Nanobody edits against the HepT-family toxin from Tessaracoccus

The target is a HepT-family RNase toxin from Tessaracoccus, part of a type VII toxin-antitoxin system; the sequence shown may be only one domain of it. The binder is a nanobody of 112 residues. Both chains are numbered sequentially from their first residue, so the nanobody numbers do not follow an antibody scheme. All structures here were modelled, and whether an edit strengthened, weakened or preserved binding was judged by computation, not at the bench.

Target sequence: MVPKQFSDVVVLERLRLIERQLRTLADIEANPDRGVIEQLAVERILTQLVDLAVGINLHIVGSLGNVAPTDAAESFREAAAQGLIPRAVAEALIPSVGMRNVLIHEYVRVDEQRVNKAVPLALEQFERYVQSVARWLAAHAG

Starting nanobody sequence: EVQLVESGGGLVQAGGSLRLSCVASGITVETSLLAWYRQPPGNERDWVATILLSATDYADSVKGRFTVSRDNAKNTLYLQMNSLEPEDTATYYCWDNEFNIWGQGTLVTVSS

A model of the two together, with the target as the first chain:
């Protein structure tokens, strides 16, 4: 009995991280008493969700022999074009790339209201992302 | 030492329900990417459902009728099948992504 190829292991590790971050985000959202520490955690989680998903997108697209996407937003479009995720999921997640860039590079421009409004969308659409990628891995078993 | 063992199949009337079990050894059901497949008589193996942590997904033909779940304490994966149709007749297999292993299958026969 032999473990699956290394590339599947890397994708699975990132999917597990996404799921764990979504659970933490959901726990924060369920608690109405959100302070500064929880707000910083939300911002970090949103950033990491995007980075993990982009990493998966780049890994799978590259393994299919396609030209690597040139930026994070394009990685979602190409993932959809290759059938890794539905186009609707890709389109819903592309705006999160812009938010991630603000959170990382432009701290003084962070709008907490917009970050907080992004949380329900992130919970829904990254879960659909995980579902789609897990299904893709199962469909390409073996 | 890695093993998946399905059970719970049988003969059921259309409209009925069954719950299949897949007991795992050598892998941890809680964190594994697991799936259910089925092989109708004389046909290829078809994907039915996947589960990874809290994420689940289903083939269109079974959405709303089938539910995948697990019991981490028993290291067991389940497939609850409701509103069964004759087209659901198949041998059902559980599958693990990490080792790419299958159980031996459990036969479900749905009569009209």
């Amino acid at each position: 009995m032999v473990p699956k190829q290394f590339s599947d292991v890397v994708v699975l590790e990132r999917l597990r991280l996404i799921e764990r971050q979504l659970r933490t985000l959901a726990d924060i959202e369920a608690n109405p008493d959100r302070g500064v520490i929880e707000q910083l955690a939300v911002e970090r989680i949103l950033t990491q969700l995007v980075d993990l998903a982009v990493g998966i997108n780049l890994h799978i697209v590259g393994s299919l022999g396609n030209v690597a996407p040139t930026d994070a937003a394009e990685s979602f479009r190409e993932a959809a074009a290759q059938g890794l995720i539905p186009r609707a999921v890709a389109e819903a997640l592309i705006p999160s790339v812009g938010m991630r860039n603000v959170l990382i590079h432009e701290y003084v421009r962070v709008d907490e209201q917009r970050v907080n409004k992004a949380v329900p969308l992130a919970l829904e659409q990254f879960e659909r992302y995980v579902q789609s990628v897990a299904r893709w891995l199962a469909a390409h078993a073996g | 030492e890695v093993q998946l063992v399905e059970s719970g199949g049988g003969l059921v009337q259309a409209g009925g329900s069954l719950r299949l079990s897949c007991v795992a050894s050598g892998i941890t059901v809680e964190t594994s990417l697991l799936a259910w497949y089925r092989q109708p008589p004389g046909n290829e193996r078809d994907w039915v459902a996947t589960i990874l942590l809290s994420a689940t997904d289903y083939a269109d033909s079974v959405k709303g009728r089938f539910t995948v779940s697990r019991d981490n304490a028993k290291n067991t994966l389940y497939l609850q099948m409701n509103s069964l149709e004759p087209e659901d007749t198949a041998t059902y297999y559980c599958w693990d992504n990490e080792f790419n292993i299958w159980g031996q299958g459990t036969l479900v026969t749905v009569s009209s």

The modelled site lay mostly on target helices. Leu12, Leu15, Ala134, Leu137 and Ala138 gave it a nonpolar strip, while Arg16, Glu19, Arg20, Gln131 and Arg135 supplied charge and polarity around it. In the starting nanobody, Leu33 of CDR1 sat against the target's Leu12, Ala134 and Leu137. From CDR2, Leu52 met Leu15, Leu53 lay along Arg16 and Glu19, and Ser54 hydrogen-bonded to Glu19 and Arg23. Trp95 of CDR3 covered Ala138 and Ala141. Each round edited the baseline, meaning the best design so far.

1. Round 1 edited Asp57 to Thr, near the end of CDR2. The result was a predicted loss, and the baseline stayed as it was. Asp57 had rested against the target's Gln131, and Thr57 did the same. The edit removed a negative charge, but the contacts do not show why that should have cost anything.

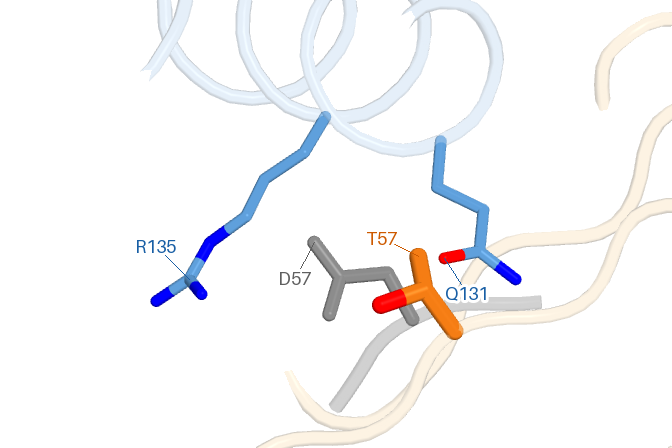
Asp57 to Thr beside the target's Gln131 and Arg135, with the old side chain in gray, the new one in orange and target residues in blue. The close-ups each come from a single predicted structure, whose polar contacts are dashed; some don't hold up in repeat predictions, and the text doesn't count them.

2. In round 2, Leu52 to His, also in CDR2, was predicted to be very harmful and was dropped. Leu52 had packed against the target's Leu15. With His52 the model found no placement it could trust, so there were no new contacts to read. A likely reason is polarity: His is a poorer match than Leu for a nonpolar neighbor.

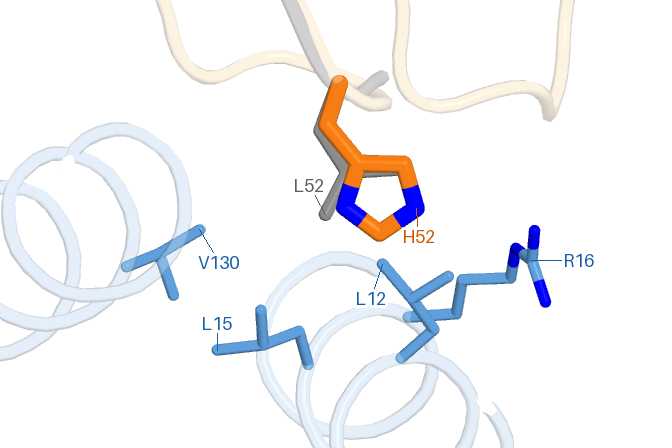
Leu52 to His, laid onto the earlier design's pose, near the target's Leu12, Leu15, Arg16 and Val130.

3. Ser54 to Asn was the edit in round 3. It was predicted to be harmless, bringing no clear change, and the baseline was kept. Ser54 had hydrogen-bonded to the target's Glu19 and Arg23; Asn54 made only loose contact with those two and with Glu127. Losing the hydrogen bonds might have been expected to hurt, and the contacts do not explain why it did not.

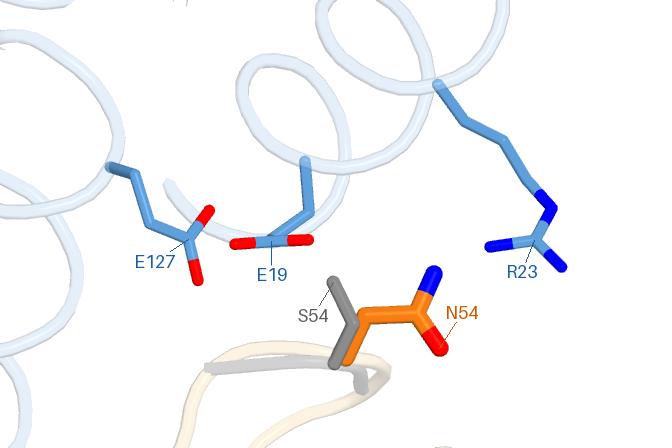
Ser54 to Asn near the target's Glu19, Arg23 and Glu127.

4. Round 4 changed Thr56 to Ile in CDR2. This was a predicted gain, and Ile56 was carried forward in the new baseline. The listed contact was the same before and after: a hydrogen bond from the backbone of residue 56 to the target's Gln131. Since the side chain itself had no close target partner, the contacts leave the gain unexplained.

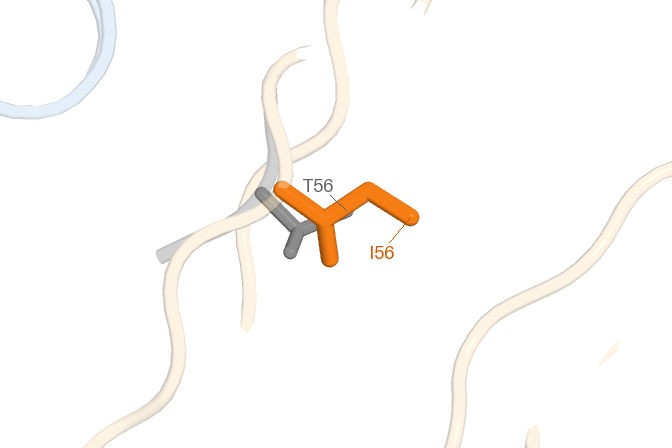
Thr56 to Ile, with no target residue close enough to be drawn.

5. Two CDR2 edits came together in round 5, Thr50 to Trp and Ala55 to Arg. The pair brought a large predicted loss and was not kept. Thr50 had touched the target's Ala134, and Ala55 had sat against Glu19 and Val130. No trustworthy placement emerged for the double variant. Both new side chains were much larger than the old ones, so crowding is a plausible cause, though the round cannot say which edit did the harm.

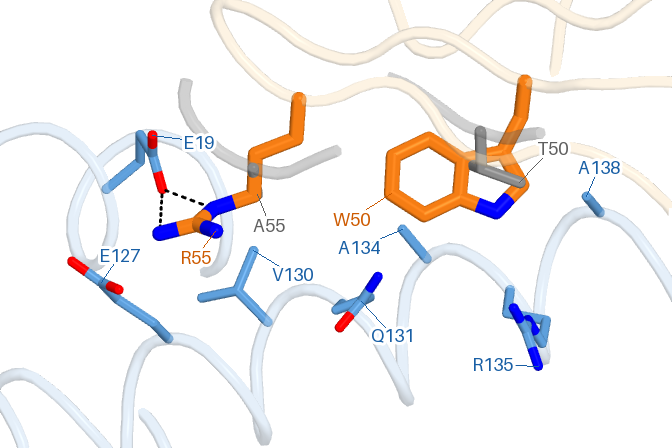
Thr50 to Trp and Ala55 to Arg near the target's Glu19, Val130, Gln131, Ala134 and Ala138.

6. Thr31 to Asp, in CDR1, gave a predicted loss in round 6, and the baseline did not move. The backbone hydrogen bond from residue 31 to the target's Arg16 survived. Asp31 also formed a salt bridge with the target's Arg20, and the nanobody's Glu98 formed one with Arg16. On paper these were additions, so the contacts do not account for the loss.

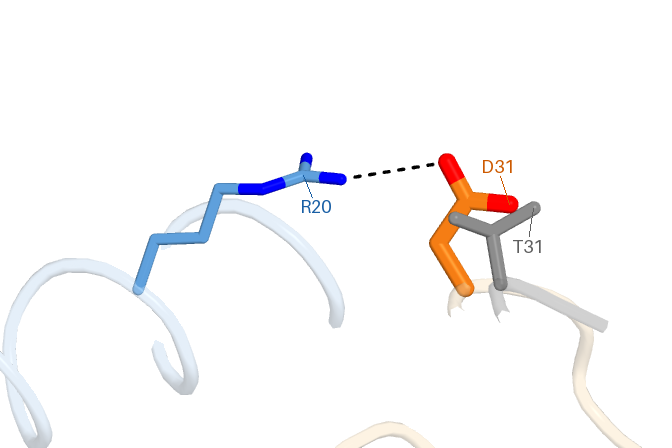
Thr31 to Asp near the target's Arg20.

7. Round 7 returned to position 55 with a single edit, Ala55 to His. It was predicted to be very harmful and was discarded. The small Ala55 had rested against the target's Glu19 and Val130, whereas His55 left the model without a dependable pose. The extra bulk probably did not fit, which would also agree with the Arg55 pair in round 5.

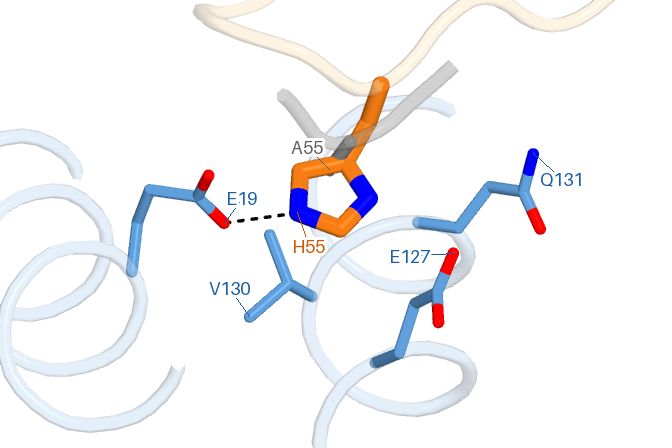
Ala55 to His near the target's Glu19, Glu127, Val130 and Gln131.

8. Leu53 to His and Asp57 to Asn were made together in round 8. A large predicted loss followed, and neither was kept. Leu53 had lain along the target's Arg16 and Glu19, and Asp57 against Gln131; the variant had no reliable pose to compare. His53 gave up a nonpolar side chain, which may have mattered, but the two edits were not separated.

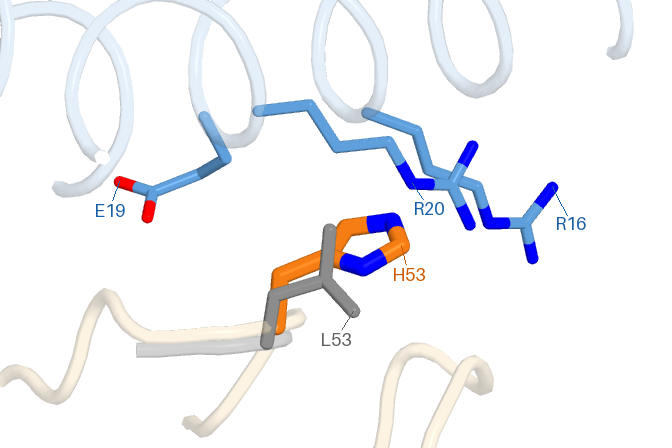
Leu53 to His, laid onto the earlier design's pose, near the target's Arg16, Glu19 and Arg20.

9. Trp95 to Leu, in CDR3, was predicted to be very harmful in round 9, so Trp95 stayed. Trp95 had packed on the target's Ala138. Leu95 only grazed Ala138 and Ala141, and the whole modelled pose shifted. The smaller side chain probably could not replace the broad aromatic surface of Trp.

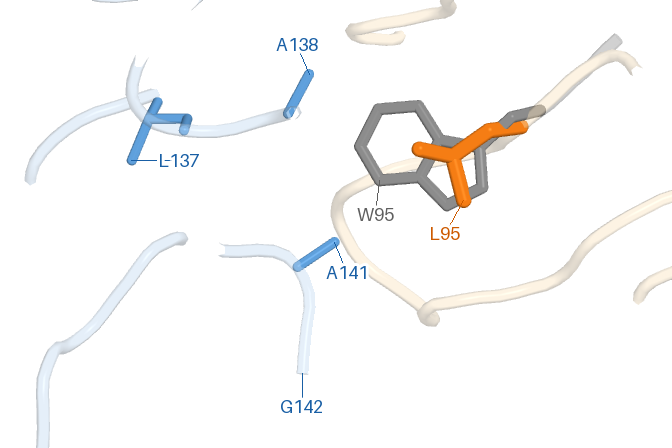
Trp95 to Leu near the target's Leu137, Ala138, Ala141 and Gly142.

10. Round 10 edited Leu33 to Thr in CDR1, with a large predicted loss, and the baseline was unchanged. Leu33 had filled a nonpolar patch made by the target's Leu12, Ala134 and Leu137. The model could not place the Thr33 variant with confidence. Thr is smaller and more polar, and so was probably a weaker partner for that patch.

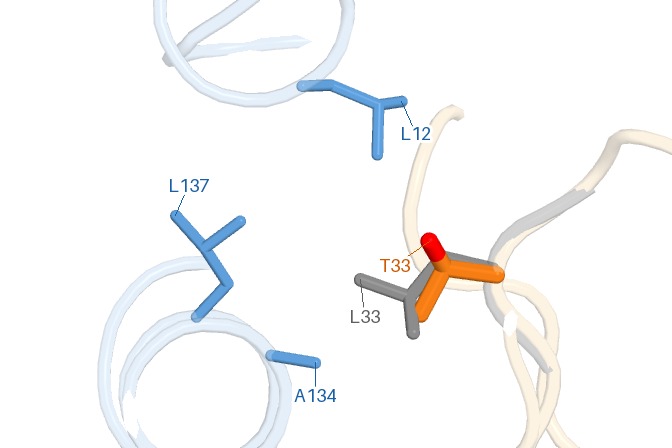
Leu33 to Thr, laid onto the earlier design's pose, near the target's Leu12, Ala134 and Leu137.

11. The same position was edited again in round 11, as Leu33 to Tyr along with Leu52 to Ile. Together they were predicted to be very harmful, and both were dropped. Leu33 had met the target's Leu12, Ala134 and Leu137, and Leu52 had met Leu15; no confident pose replaced these contacts. Tyr33 was bulkier and more polar than Leu, a possible problem, but Ile52 may have contributed too.

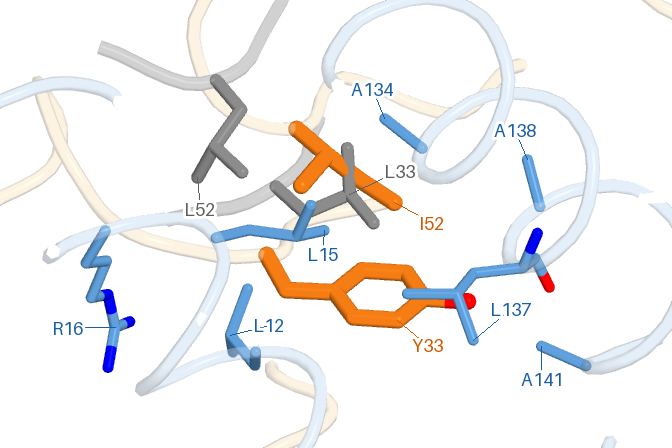
Leu33 to Tyr and Leu52 to Ile near the target's Leu12, Leu15, Ala134 and Leu137.

12. Phe99 to Arg, in CDR3, brought a large predicted loss in round 12 and went no further. Phe99 had packed on the target's Pro3, while Arg99 held no steady contact with the target. Elsewhere, the nanobody's Glu98 gained a salt bridge with the target's Arg16. The lost nonpolar contact with Pro3 may be part of the reason.

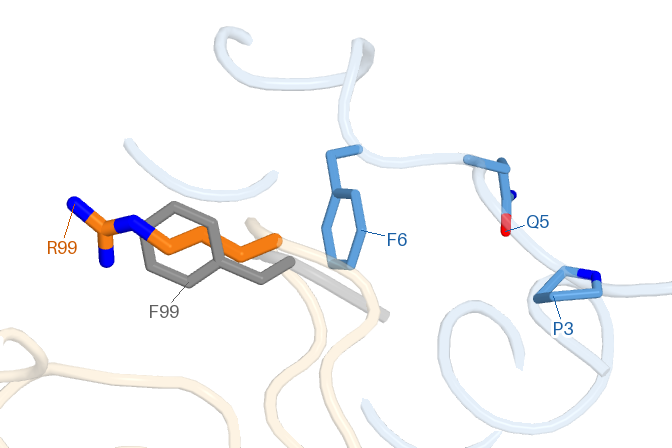
Phe99 to Arg near the target's Pro3, Gln5 and Phe6.

13. Round 13 combined Leu53 to Met with Asp57 to Thr. The pair was a predicted gain, and both edits joined the baseline. Met53 kept the contacts of Leu53 with the target's Arg16 and Glu19, and Thr57 stayed against Gln131. Nearby, Leu52 now reached Ala134, and Ser54 hydrogen-bonded to Glu19 through its backbone and to Glu127 as well. These added CDR2 contacts may underlie the gain. Thr57 alone had been a predicted loss in round 1, on an earlier baseline, so credit cannot be assigned to either edit.

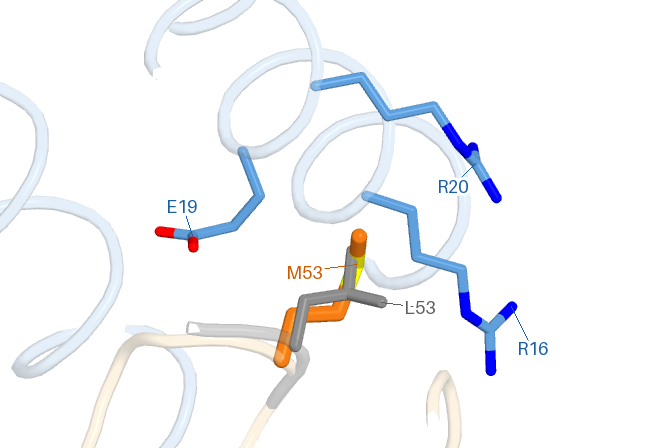
Leu53 to Met near the target's Arg16, Glu19 and Arg20.

14. Thr31 to Asp came back in round 14, this time with Phe99 to His. The pair was predicted to be neutral, and the baseline stood. Asp31 kept the backbone hydrogen bond to the target's Arg16 and also packed on that residue. Position 99 had no steady target contact before or after, which may be why His99 made little difference. The nanobody's Glu98 also came to rest on the target's Leu12.

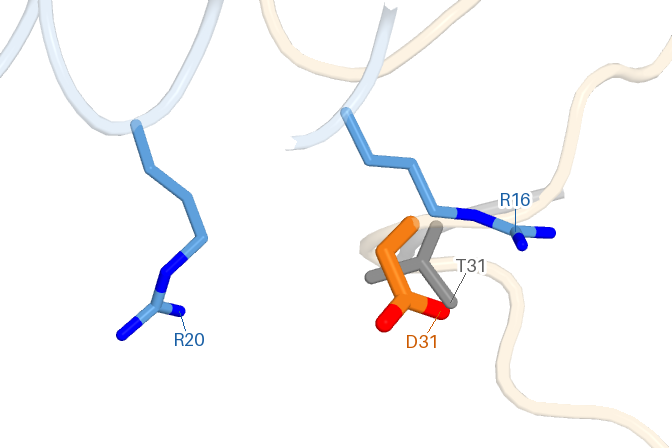
Thr31 to Asp near the target's Arg16 and Arg20.

15. With Phe99 to Lys, round 15 brought no clear predicted change, and Phe99 was retained. In this baseline Phe99 no longer had a steady target contact, and Lys99 merely brushed Met1. There was probably little at this position left to lose, unlike in round 12, when Phe99 still met Pro3.

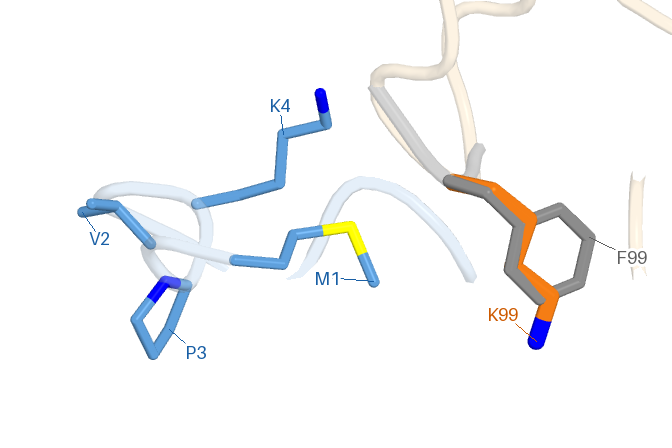
Phe99 to Lys near the target's Met1, Val2, Pro3 and Lys4.

16. Round 16 edited Asn97 to Tyr in CDR3, a predicted gain that entered the baseline. Asn97 had only skimmed the target's Leu12 and Leu137. Tyr97 packed on both, and on Ser7 and Ala141, while its side chain hydrogen-bonded to the backbone of Asp8. The nanobody's Leu52 and Glu98 also met Leu12, although Tyr37 lost its hydrogen bond to the backbone of Ala138. A large aromatic side chain with a polar end appears to suit this mixed surface.

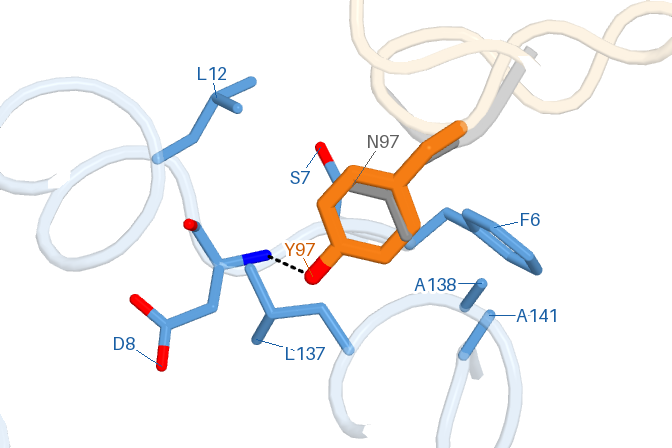
Asn97 to Tyr near the target's Ser7, Asp8, Leu12, Leu137 and Ala141.

The best design at the end carried Leu53 to Met, Thr56 to Ile, Asp57 to Thr and Asn97 to Tyr. It was predicted to bind far better than the starting nanobody, with a confidently modelled interface.

Final nanobody sequence: EVQLVESGGGLVQAGGSLRLSCVASGITVETSLLAWYRQPPGNERDWVATILMSAITYADSVKGRFTVSRDNAKNTLYLQMNSLEPEDTATYYCWDYEFNIWGQGTLVTVSS

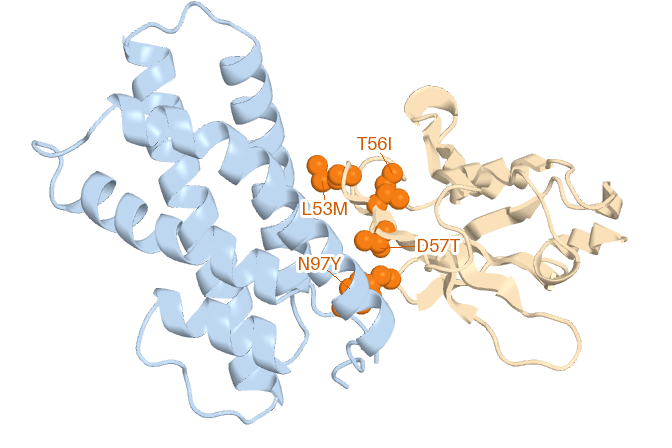
The whole final complex, with the target in pale blue, the nanobody in pale orange and the side chains that differ from the start as orange spheres.

What this target wants from a binder

The predictions favor a nonpolar core. Position 33 should stay Leu against the target's Leu12, Ala134 and Leu137, since Thr failed alone and Tyr failed in a pair. Leu is also the safe choice at 52: His was very harmful, and Ile was tried only alongside Tyr33. At 95 the broad surface of Trp is favored over Leu, and at 97 Tyr adds both packing and a hydrogen bond.

Around that core, position 55 calls for a small side chain. Ala fits, His was very harmful, and Arg failed alongside Trp50. Position 53 seems to want a flexible nonpolar side chain, Leu or Met, along the target's Arg16 and Glu19, though both edits there came in pairs. Ile is favored at 56 for reasons the contacts do not reveal. Position 57 is unsettled, because Thr lost alone but gained beside Met53.

Positions 54 and 99 look more tolerant, although Arg99 was harmful while Phe99 still touched the target. Asp31 offers no clear benefit despite its added contacts with arginine. Glu98 makes a salt bridge with the target's Arg16 in the final model and is worth keeping, but it was never edited. Above all, the predictions advise against polar replacements in the nonpolar core and bulky ones at position 55.